Side-chain recognition of HPr by an antibody Fv

The target is the phosphocarrier protein HPr from Aquisphaera: METRVDADAECPAPVARREVTIVNAYGLHMRPSTRFVKLAGTFRSDVWVDFRGARANGKSLLEMTCLGAEHGTSLEIEAKGPDAEQAVAALAELVAAGFHMDDENS

The starting binder is an antibody Fv: VH: QVQLQQPGAELVKPGTSMKLSCKASGYTSKYYLMHWVKQRPGQGLEWIGMIFPLVNNIKYNENFKSKATLTVDKSSSTAYMQFSSLTSEDSAVYYCVRTEIDLDISPNRIEYWGQGTTLTVSS VL: DIVLTQSPASLAVSLGQRATISCRASESVSNELDDHMHWYQQKPGQPPKLLIFRASKLQSGIPVRFSGSGSRTDFTLTINPVEADDVATYYCHQDLSDPWTFGSGTKLEIK

Folding the sequences together gives this model.
Amino acid sequence: METRVDADAECPAPVARREVTIVNAYGLHMRPSTRFVKLAGTFRSDVWVDFRGARANGKSLLEMTCLGAEHGTSLEIEAKGPDAEQAVAALAELVAAGFHMDDENS
Amino acid sequence: QVQLQQPGAELVKPGTSMKLSCKASGYTSKYYLMHWVKQRPGQGLEWIGMIFPLVNNIKYNENFKSKATLTVDKSSSTAYMQFSSLTSEDSAVYYCVRTEIDLDISPNRIEYWGQGTTLTVSS
Amino acid sequence: DIVLTQSPASLAVSLGQRATISCRASESVSNELDDHMHWYQQKPGQPPKLLIFRASKLQSGIPVRFSGSGSRTDFTLTINPVEADDVATYYCHQDLSDPWTFGSGTKLEIK
């Protein structure tokens, strides 16, 4: 906590947010939630997803699946930490690609 | 099938900087991590850091943060590790390792190891 | 940092017998989804070769005489029966938490 961290520790932890729309036909069920959680787990930042007033830990499969977001609805992805912008960018791309659920194109 | 190509050996003088390369060939997913691992002669394995090229996210082992800089040139499918100011402590074999990010439950772990570059730092 | 403590540091086993290698993690390497413990074999002059991933899953192309077990902090690699080709150094590896860490290794020899 004393060397380079002191020089850089003056900055607050970065926060990033992105609104995304569910484009796969069956929405945020077990498989898309798994893909989201596993990708989110590669980032140091905390990740949350907000949907209609509910907030899920983006690294928790149970919480993400419980959101129940349907096709055509919008989520907000929020990340806080050293790689927050990268986390949001990767996760937003995953959602925009329909979680790569090729059998759910609509 | 991915193959990672590294130079076999490099001999350098103390105080110089240099860049080790790791060229990937073969089919690959965009969801992958490129890691670097150090192994001194007759000793264990030490993780240096990794890069996620899709979003240019880089993580370093704190012990290597001032020693190494990781980059990827996507157009040539080549990962690089740049050393600052080499010392004899940096003499080791350096492996590049590519892992696919497991987005689903999978029966296999998909990872590829380069053959390693033997770096010798001597006067 | 999650420290991985392997035991024993070296092991001499007769052909056809069982070899057992232990790896203890200073913190759990298991989460809701997976056990993030992996086992590698390394022969001189070669990169490490993955044997077992996610504690117990056998990598494609690895003989069934290799097996892994354990969860959270305590993991075991078993080689049964030991063959001459198994002379190597074995490492456990965790990739749950950065920095990713390796055990110090166990050298297997034939008696």
């Amino acid at each position: 906590m004393e060397t380079r961290v002191d020089a850089d520790a003056e900055c607050p932890a970065p926060v990033a947010r992105r609104e995304v729309t569910i484009v796969n036909a069956y929405g945020l069920h077990m498989r898309p939630s798994t893909r989201f959680v596993k990708l989110a787990g590669t980032f140091r930042s905390d990740v949350w997803v907000d949907f209609r007033g509910a907030r899920a830990n983006g690294k928790s499969l149970l919480e993400m699946t419980c959101l129940g977001a349907e096709h055509g609805t919008s989520l907000e992805i929020e990340a806080k930490g050293p790689d927050a912008e990268q986390a949001v960018a990767a996760l937003a791309e995953l959602v925009a690609a329909g979680f790569h659920m090729d059998d759910e194109n609509s | 099938q991915v193959q990672l190509q590294q130079p076999g050996a490099e001999l350098v003088k103390p105080g110089t900087s240099m860049k080790l390369s790791c060229k990937a060939s073969g089919y690959t997913s965009k969801y992958y991590l490129m890691h670097w691992v150090k192994q001194r002669p007759g000793q264990g394995l030490e993780w240096i850091g990794m890069i996620f090229p899709l979003v240019n996210n880089i993580k370093y082992n704190e012990n290597f943060k001032s020693k190494a800089t990781l980059t990827v040139d996507k157009s040539s499918s080549t990962a690089y590790m740049q050393f600052s100011s080499l010392t004899s402590e940096d003499s080791a074999v350096y492996y590049c390792v590519r892992t696919e990010i497991d987005l689903d439950i999978s029966p296999n772990r998909i990872e590829y190891w380069g053959q390693g570059t033997t770096l010798t730092v001597s006067s | 940092d999650i420290v991985l403590t392997q035991s024993p540091a070296s092991l001499a086993v007769s052909l056809g017998q069982r070899a057992t290698i232990s790896c203890r993690a200073s913190e759990s390497v298991s989460n809701e989804l997976d056990d993030h413990m992996h086992w590698y074999q390394q022969k001189p002059g070669q990169p490490p070769k993955l044997l077992i991933f996610r504690a117990s899953k056998l990598q494609s192309g690895i003989p069934v005489r290799f097996s892994g077990s354990g969860s959270r902090t305590d993991f075991t690699l078993t080689i049964n029966p030991v063959e001459a080709d198994d002379v190597a150094t074995y490492y456990c590896h965790q990739d749950l938490s950065d920095p990713w860490t390796f055990g110090s290794g166990t050298k297997l020899e034939i008696k």

Numbering runs sequentially along each chain and follows no antibody scheme. The site is a largely helical face of HPr, where Leu39, Phe43 and Ala90 offer nonpolar surface among the charges of Arg35, Lys38, Arg44, Asp83 and Glu93. Every structure here, and every gain, loss or tie, is computed rather than measured. Each variant is compared with the baseline, the best design up to that point.

Heavy-chain D102Q removes a CDR-H3 salt bridge to target Lys38. In predicted binding, it is an improvement over the starting design and becomes the baseline. The glutamine only grazes Lys38 and heavy-chain Asp104 loses a backbone hydrogen bond to that lysine, but heavy-chain Ile101 now packs against target Leu39. Exposed salt bridges are often worth little, and the loop may trade this one for better nonpolar contact.

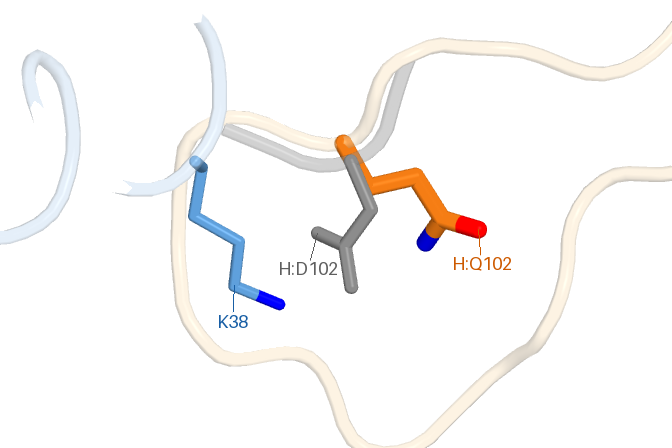
Heavy-chain D102Q beside target Lys38, with the old side chain gray, the new one orange and target residues blue. These views use one predicted model apiece and draw its polar contacts as dashes; the text follows the consensus of the predictions, so the two can differ.

Heavy-chain N57L replaces a CDR-H2 asparagine that lies against target Phe43, Asp83 and Gln86 and hydrogen-bonds to Asp83. Against the baseline, the variant is predicted to be stronger, and it is carried forward. Leucine keeps all three neighbors without the hydrogen bond. Covering the Phe43 ring with hydrocarbon probably outweighs that loss.

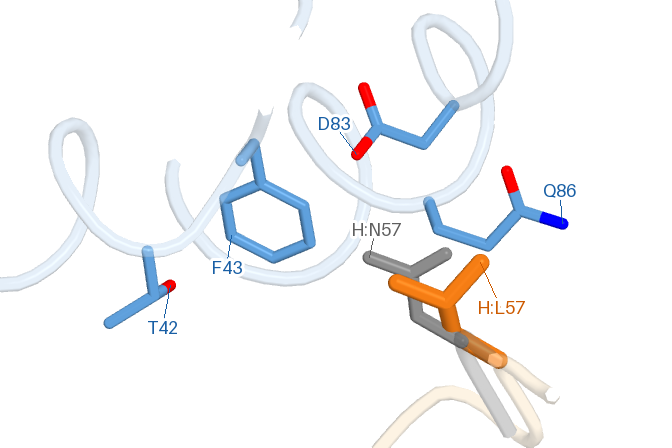
Heavy-chain N57L with target Thr42, Phe43, Asp83 and Gln86.

Heavy-chain T99E alters a CDR-H3 residue with no steady hold on HPr. The replacement leaves the Fv an equally good binder in the model, and the baseline stands. Glutamate also makes no lasting contact, which likely explains the indifference.

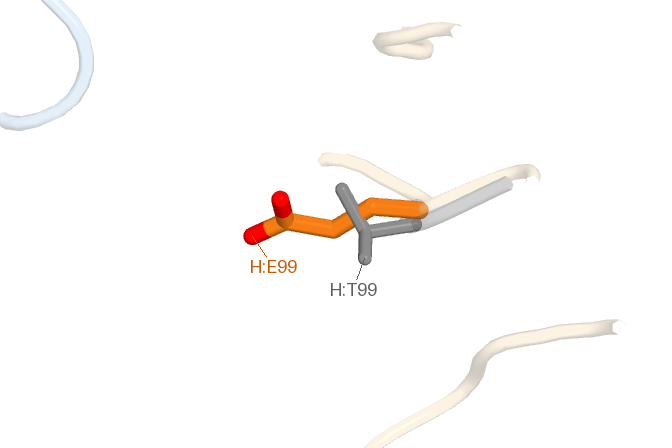
Heavy-chain T99E, with no target residue near enough to be drawn.

Heavy-chain Y31F+L57N+I101L+Q102D reverses both accepted replacements and alters two further contacts. In CDR-H1, Tyr31 packs against target Leu39 and His100 and hydrogen-bonds to the latter, while Ile101 rests on target Leu39 and Thr42. The model suggests that the set leaves affinity far lower than before, and it is dropped. Heavy-chain Phe31 adds target Glu93 and Leu94 as neighbors but lacks the hydrogen bond, Leu101 loosens, and Asp102 does not recover its salt bridge. Heavy-chain Lys59 also loses a salt bridge to target Asp83. The reversals plausibly contribute, but the cost cannot be divided among the four.

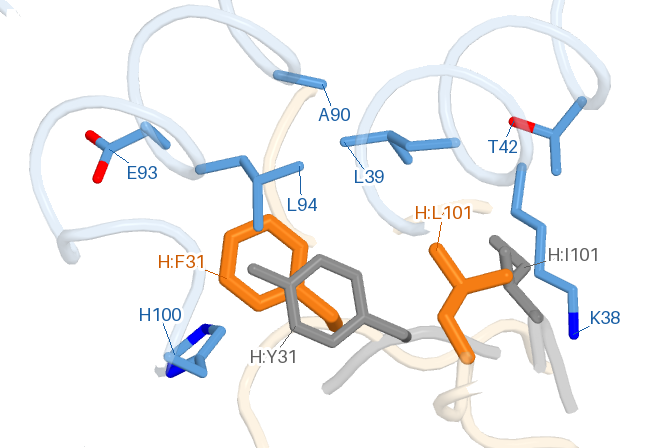
Heavy-chain Y31F and I101L among target residues including Leu39, Thr42, Glu93 and His100.

Heavy-chain K30Y+F52Y+D104R comes together with light-chain L96V. Heavy-chain Lys30 and Asp104 form salt bridges with target Glu93 and Arg35, Phe52 packs against target Leu39 and Phe43, and light-chain Leu96 brushes target Arg44. Carrying these replacements, the binder is severely impaired in predicted binding and is set aside. It has no reliable modelled pose. Removing two salt bridges and presenting arginine to arginine are plausible causes, though neither is isolated.

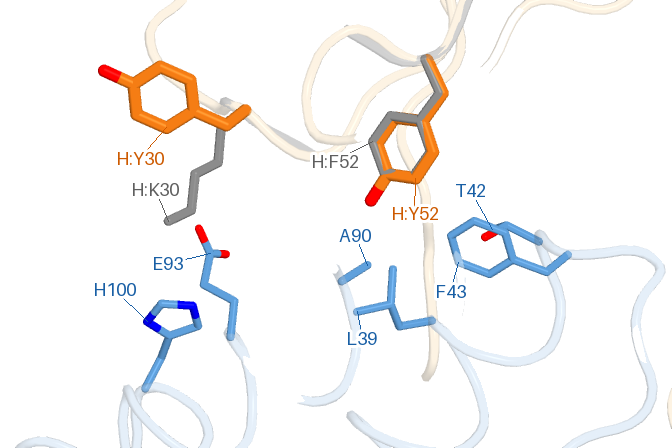
Heavy-chain F52Y and K30Y, laid onto the baseline pose, near target Leu39, Phe43 and Glu93.

Heavy-chain L57Y+I101T+D104E, with light-chain L33D, alters the heavy-chain contacts to target Phe43, Thr42 and Arg35, and a CDR-L1 leucine that grazes target Lys59. The computed advantage goes to the baseline by a wide margin. Heavy-chain Tyr57 hydrogen-bonds to target Asp83 and Glu104 keeps the bridge to Arg35, yet the pose shifts. Heavy-chain Thr101 no longer packs against target Thr42, Leu103 leaves target Leu39, and heavy-chain Lys59 loses its bridge to Asp83. The polar contacts apparently cannot offset the disturbed fit.

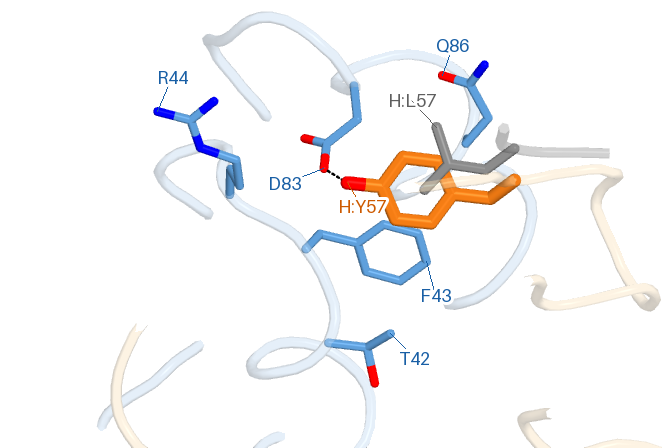
Heavy-chain L57Y with target Thr42, Phe43, Arg44, Asp83 and Gln86.

Heavy-chain L54G removes a CDR-H2 side chain that only skims target Glu93. In predicted binding, it is a step backward, so leucine stays. Glycine makes no steady contact. The leucine may shield the edge of the interface or help shape its loop.

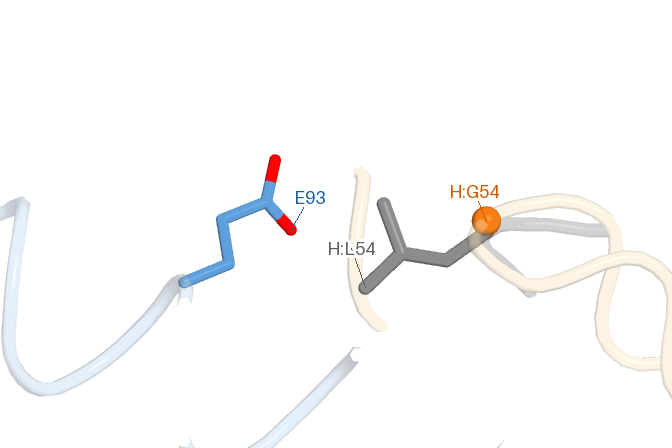
Heavy-chain L54G near target Glu93.

Heavy-chain T99E+I105F is combined with light-chain L96F+W100S. Heavy-chain Ile105 brushes target Thr34 and Lys38, light-chain Leu96 brushes target Arg44, and the other two have no steady contact. The variant is predicted to be stronger than the baseline, and all four replacements are carried forward. Heavy-chain Phe105 packs against target Thr34 and Leu61, and light-chain Phe96 makes a backbone hydrogen bond with Arg44. Heavy-chain Glu99 and light-chain Ser100 stay clear of HPr. Since T99E alone is neutral, the gain probably involves the other three, though none can be credited individually.

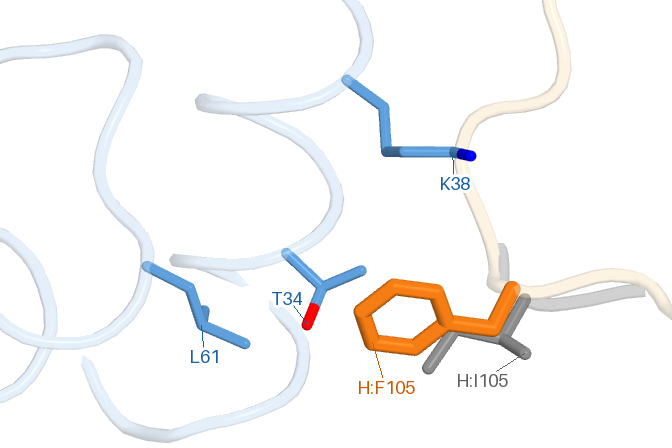
Heavy-chain I105F with target Thr34, Lys38 and Leu61.

Light-chain R54S removes a CDR-L2 positive charge lying close to the like charge of target Lys38. The replacement leaves the Fv a weaker binder in the model and is not kept. Serine makes no steady contact. Relieving a repulsion might be expected to help, and the contacts do not explain the loss.

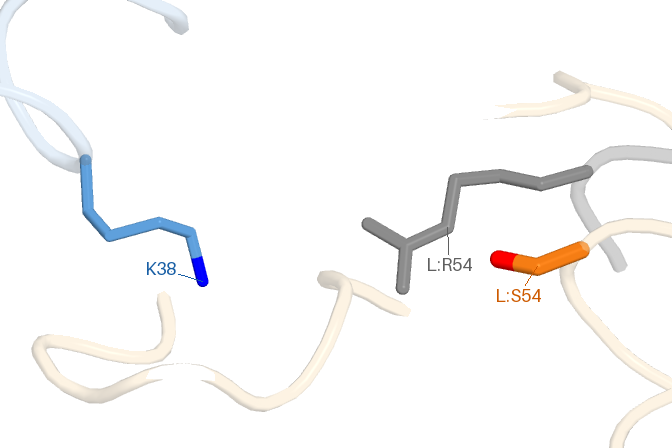
Light-chain R54S near target Lys38.

Heavy-chain L54V shortens a leucine that now grazes both Ala90 and Glu93 of the target. The model suggests that this leaves affinity far lower than before, and the baseline is retained. Valine holds neither neighbor, and light-chain Phe96 loses its hydrogen bond with target Arg44. Like glycine, valine lacks reach, and its branching next to the backbone may also distort the loop.

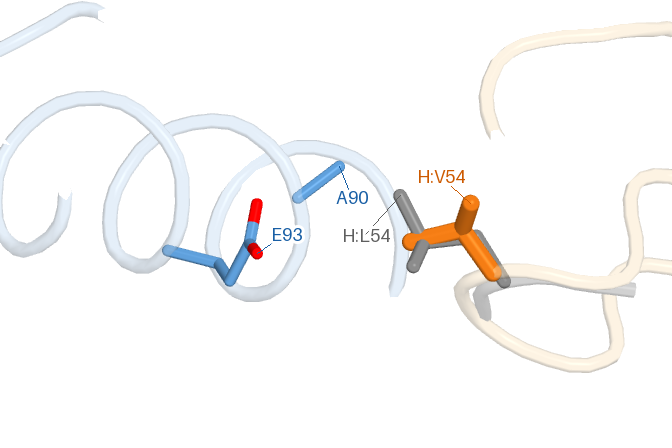
Heavy-chain L54V near target Ala90 and Glu93.

Light-chain S97V changes a CDR-L3 serine in slight contact with target Arg44. With it, the binder is impaired in predicted binding, so serine remains. Valine touches Arg44 just as lightly, but neighboring light-chain Asp98 stops packing against that arginine. The branched side chain may unsettle the loop around it.

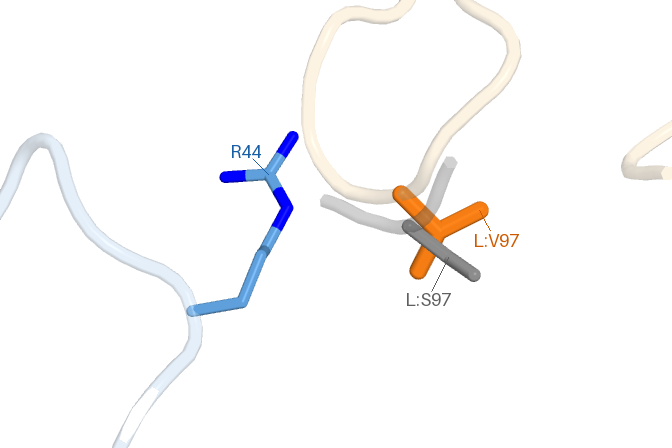
Light-chain S97V beside target Arg44.

Heavy-chain F52H+I101L is joined with light-chain D95N+D98H. The heavy-chain pair covers target Leu39, Phe43 and Thr42. The light-chain aspartates hold target Arg44, Asp95 by a backbone hydrogen bond and Asp98 by packing and a salt bridge. The computed advantage lies heavily with the baseline, which stays. The pose shifts, heavy-chain His52 loses Leu39, Leu101 makes only glancing contact, and Val55 leaves target Ala89 and Ala90. Light-chain Asn95 still holds Arg44, but His98 does not. Weakening the nonpolar core and a charge pair together probably accounts for the fall.

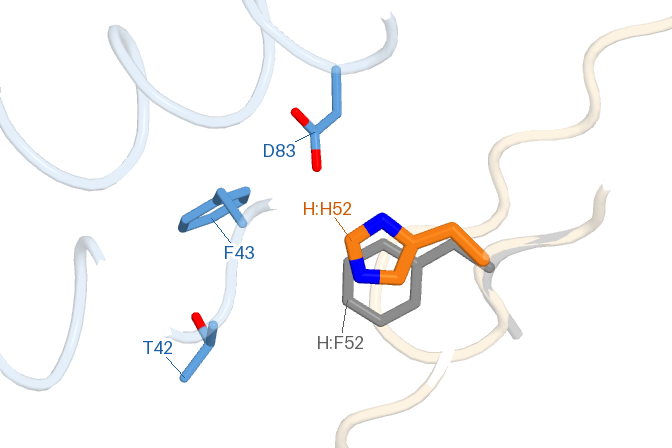
Heavy-chain F52H, with the old binder laid onto the new pose, beside target Thr42, Phe43 and Asp83.

Heavy-chain L103F enlarges a CDR-H3 residue packed against target Arg35 and Leu39. In modelled binding, it is a step backward and is discarded. Phenylalanine keeps Arg35 but exchanges Leu39 for target Leu94, and light-chain Phe96 loses its hydrogen bond with target Arg44. The flat ring seems to fit this spot less well than leucine.

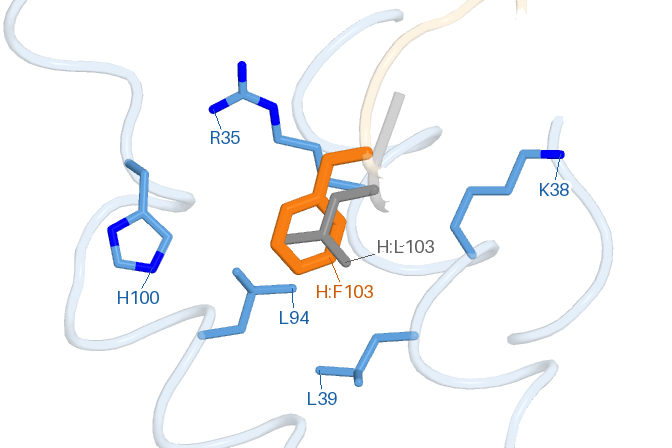
Heavy-chain L103F among target Arg35, Lys38, Leu39, Leu94 and His100.

Heavy-chain K59N replaces a CDR-H2 lysine that forms a salt bridge with target Asp83 while sitting near target Arg44. The variant is predicted to be about equivalent to the baseline, which is unchanged. Asparagine has no steady contact, heavy-chain Phe105 gains packing against target Lys38, and light-chain Asp98 loses packing against Arg44. The lysine's attraction and repulsion may roughly cancel.

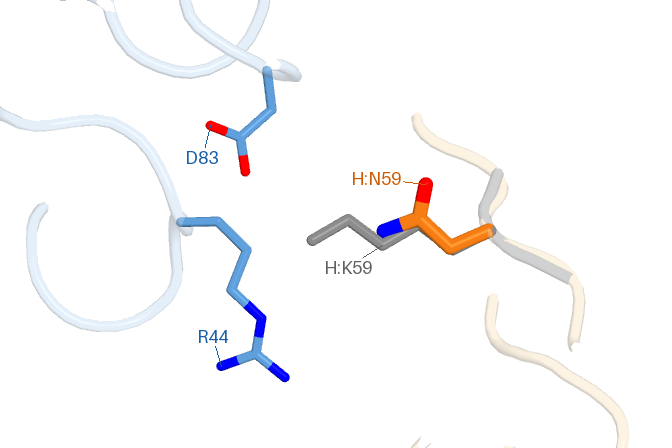
Heavy-chain K59N with target Arg44 and Asp83.

Heavy-chain Y31Q replaces the tyrosine that lies against target Leu39 and His100 and hydrogen-bonds to the histidine. It leaves the Fv a much weaker binder in the model and is rejected. No dependable pose emerges. Glutamine can form hydrogen bonds, but it presumably cannot substitute for a broad ring that also holds its polar group in place.

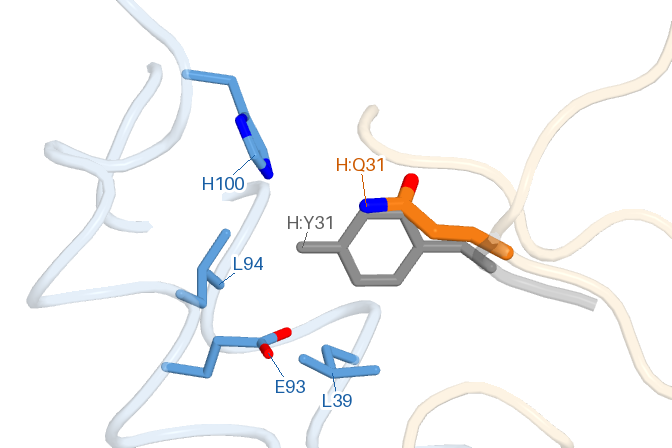
Heavy-chain Y31Q, laid onto the baseline pose, near target Leu39, Glu93, Leu94 and His100.

Heavy-chain F105L replaces the ring resting on target Thr34 and Leu61. The model suggests that affinity stays about where it was, and the baseline keeps phenylalanine. Leucine retains Thr34 alone, so the Leu61 contact appears to add little.

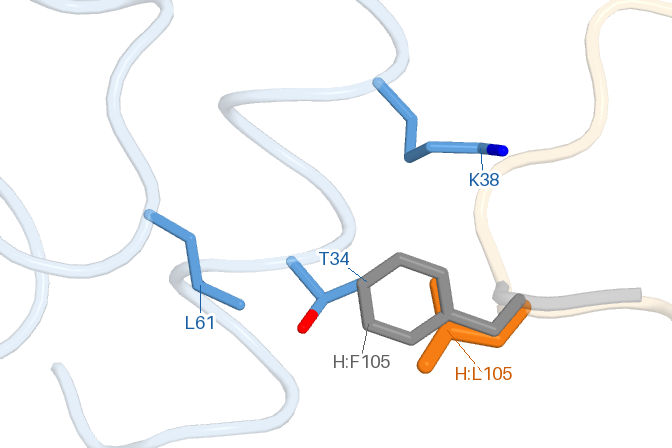
Heavy-chain F105L with target Thr34, Lys38 and Leu61.

Heavy-chain V55I adds one carbon to a CDR-H2 residue enclosed by target Phe43, Gln86, Ala89 and Ala90. Carrying it, the binder is greatly impaired in predicted binding, and valine is kept. The variant cannot be placed on HPr with confidence. Valine probably fills this shallow recess already.

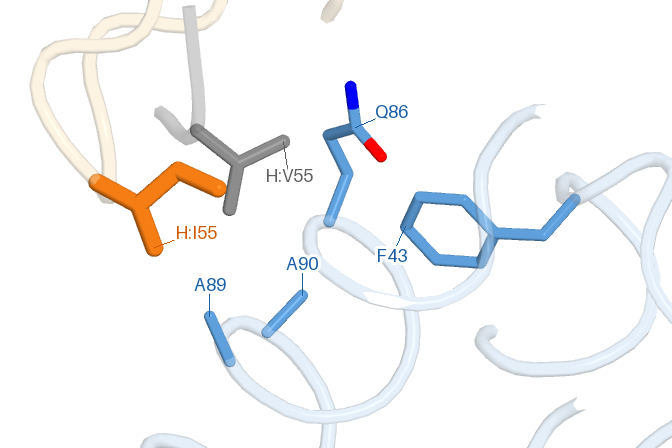
Heavy-chain V55I among target Phe43, Gln86, Ala89 and Ala90.

Heavy-chain L54M+F105L comes with light-chain D95N+D98S. Heavy-chain Leu54 skims target Ala90 and Glu93, Phe105 covers target Thr34 and Leu61, and both light-chain aspartates engage target Arg44. The computed advantage goes to the baseline, which stands. Heavy-chain Met54 packs against Ala90 and Glu93 and Leu105 keeps Thr34, but light-chain residues 95, 96 and 98 all lose their hold on Arg44. As F105L alone is neutral, releasing that arginine is the likeliest cause, though the methionine's effect is not isolated.

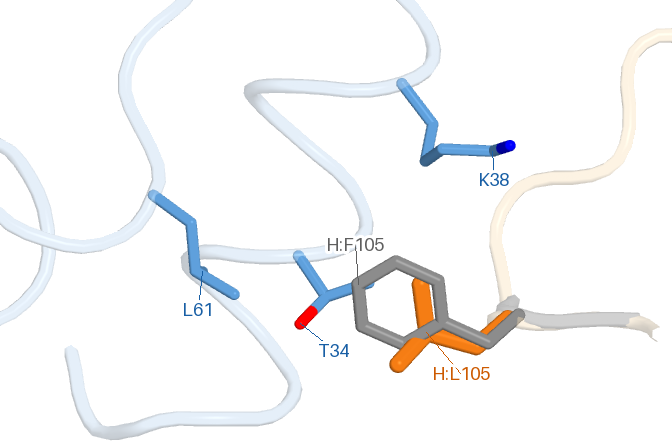
Heavy-chain F105L, one replacement in this variant, with target Thr34, Lys38 and Leu61.

The best design overall carries heavy-chain N57L+T99E+D102Q+I105F and light-chain L96F+W100S. It has a confidently modelled interface and is predicted to bind far better than the start.

Its sequence is: VH: QVQLQQPGAELVKPGTSMKLSCKASGYTSKYYLMHWVKQRPGQGLEWIGMIFPLVNLIKYNENFKSKATLTVDKSSSTAYMQFSSLTSEDSAVYYCVREEIQLDFSPNRIEYWGQGTTLTVSS VL: DIVLTQSPASLAVSLGQRATISCRASESVSNELDDHMHWYQQKPGQPPKLLIFRASKLQSGIPVRFSGSGSRTDFTLTINPVEADDVATYYCHQDFSDPSTFGSGTKLEIK

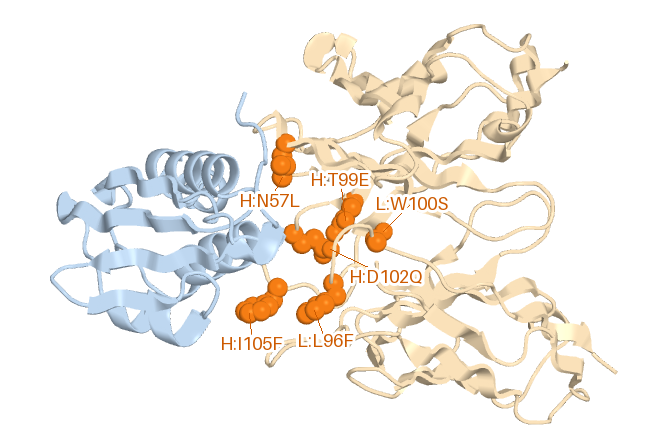
The final complex, with HPr pale blue, the Fv pale orange and side chains that differ from the start as orange spheres.

The predictions favor a closely fitted nonpolar cover over target Leu39, Phe43 and Ala90. On the heavy chain, that means tyrosine at 31, valine at 55, and leucine at 54, 57 and 103. Heavy-chain Phe52 and Ile101 complete the cover, though they are varied only in combinations. Heavy-chain position 105 accepts phenylalanine or leucine, and position 102 does better with neutral glutamine than with aspartate.

Around this core, the favored design pairs heavy-chain Lys30 with target Glu93, heavy-chain Asp104 with target Arg35, and light-chain Asp98 with target Arg44, although none of these pairs is tested alone. The predictions also prefer keeping light-chain Arg54 and Ser97, while heavy-chain Lys59 can give way to asparagine. They disfavor added bulk at heavy-chain 55 or 103, a shorter side chain at heavy-chain 54, loss of the ring at heavy-chain 31, and changes that loosen the hold of CDR-L3 on target Arg44.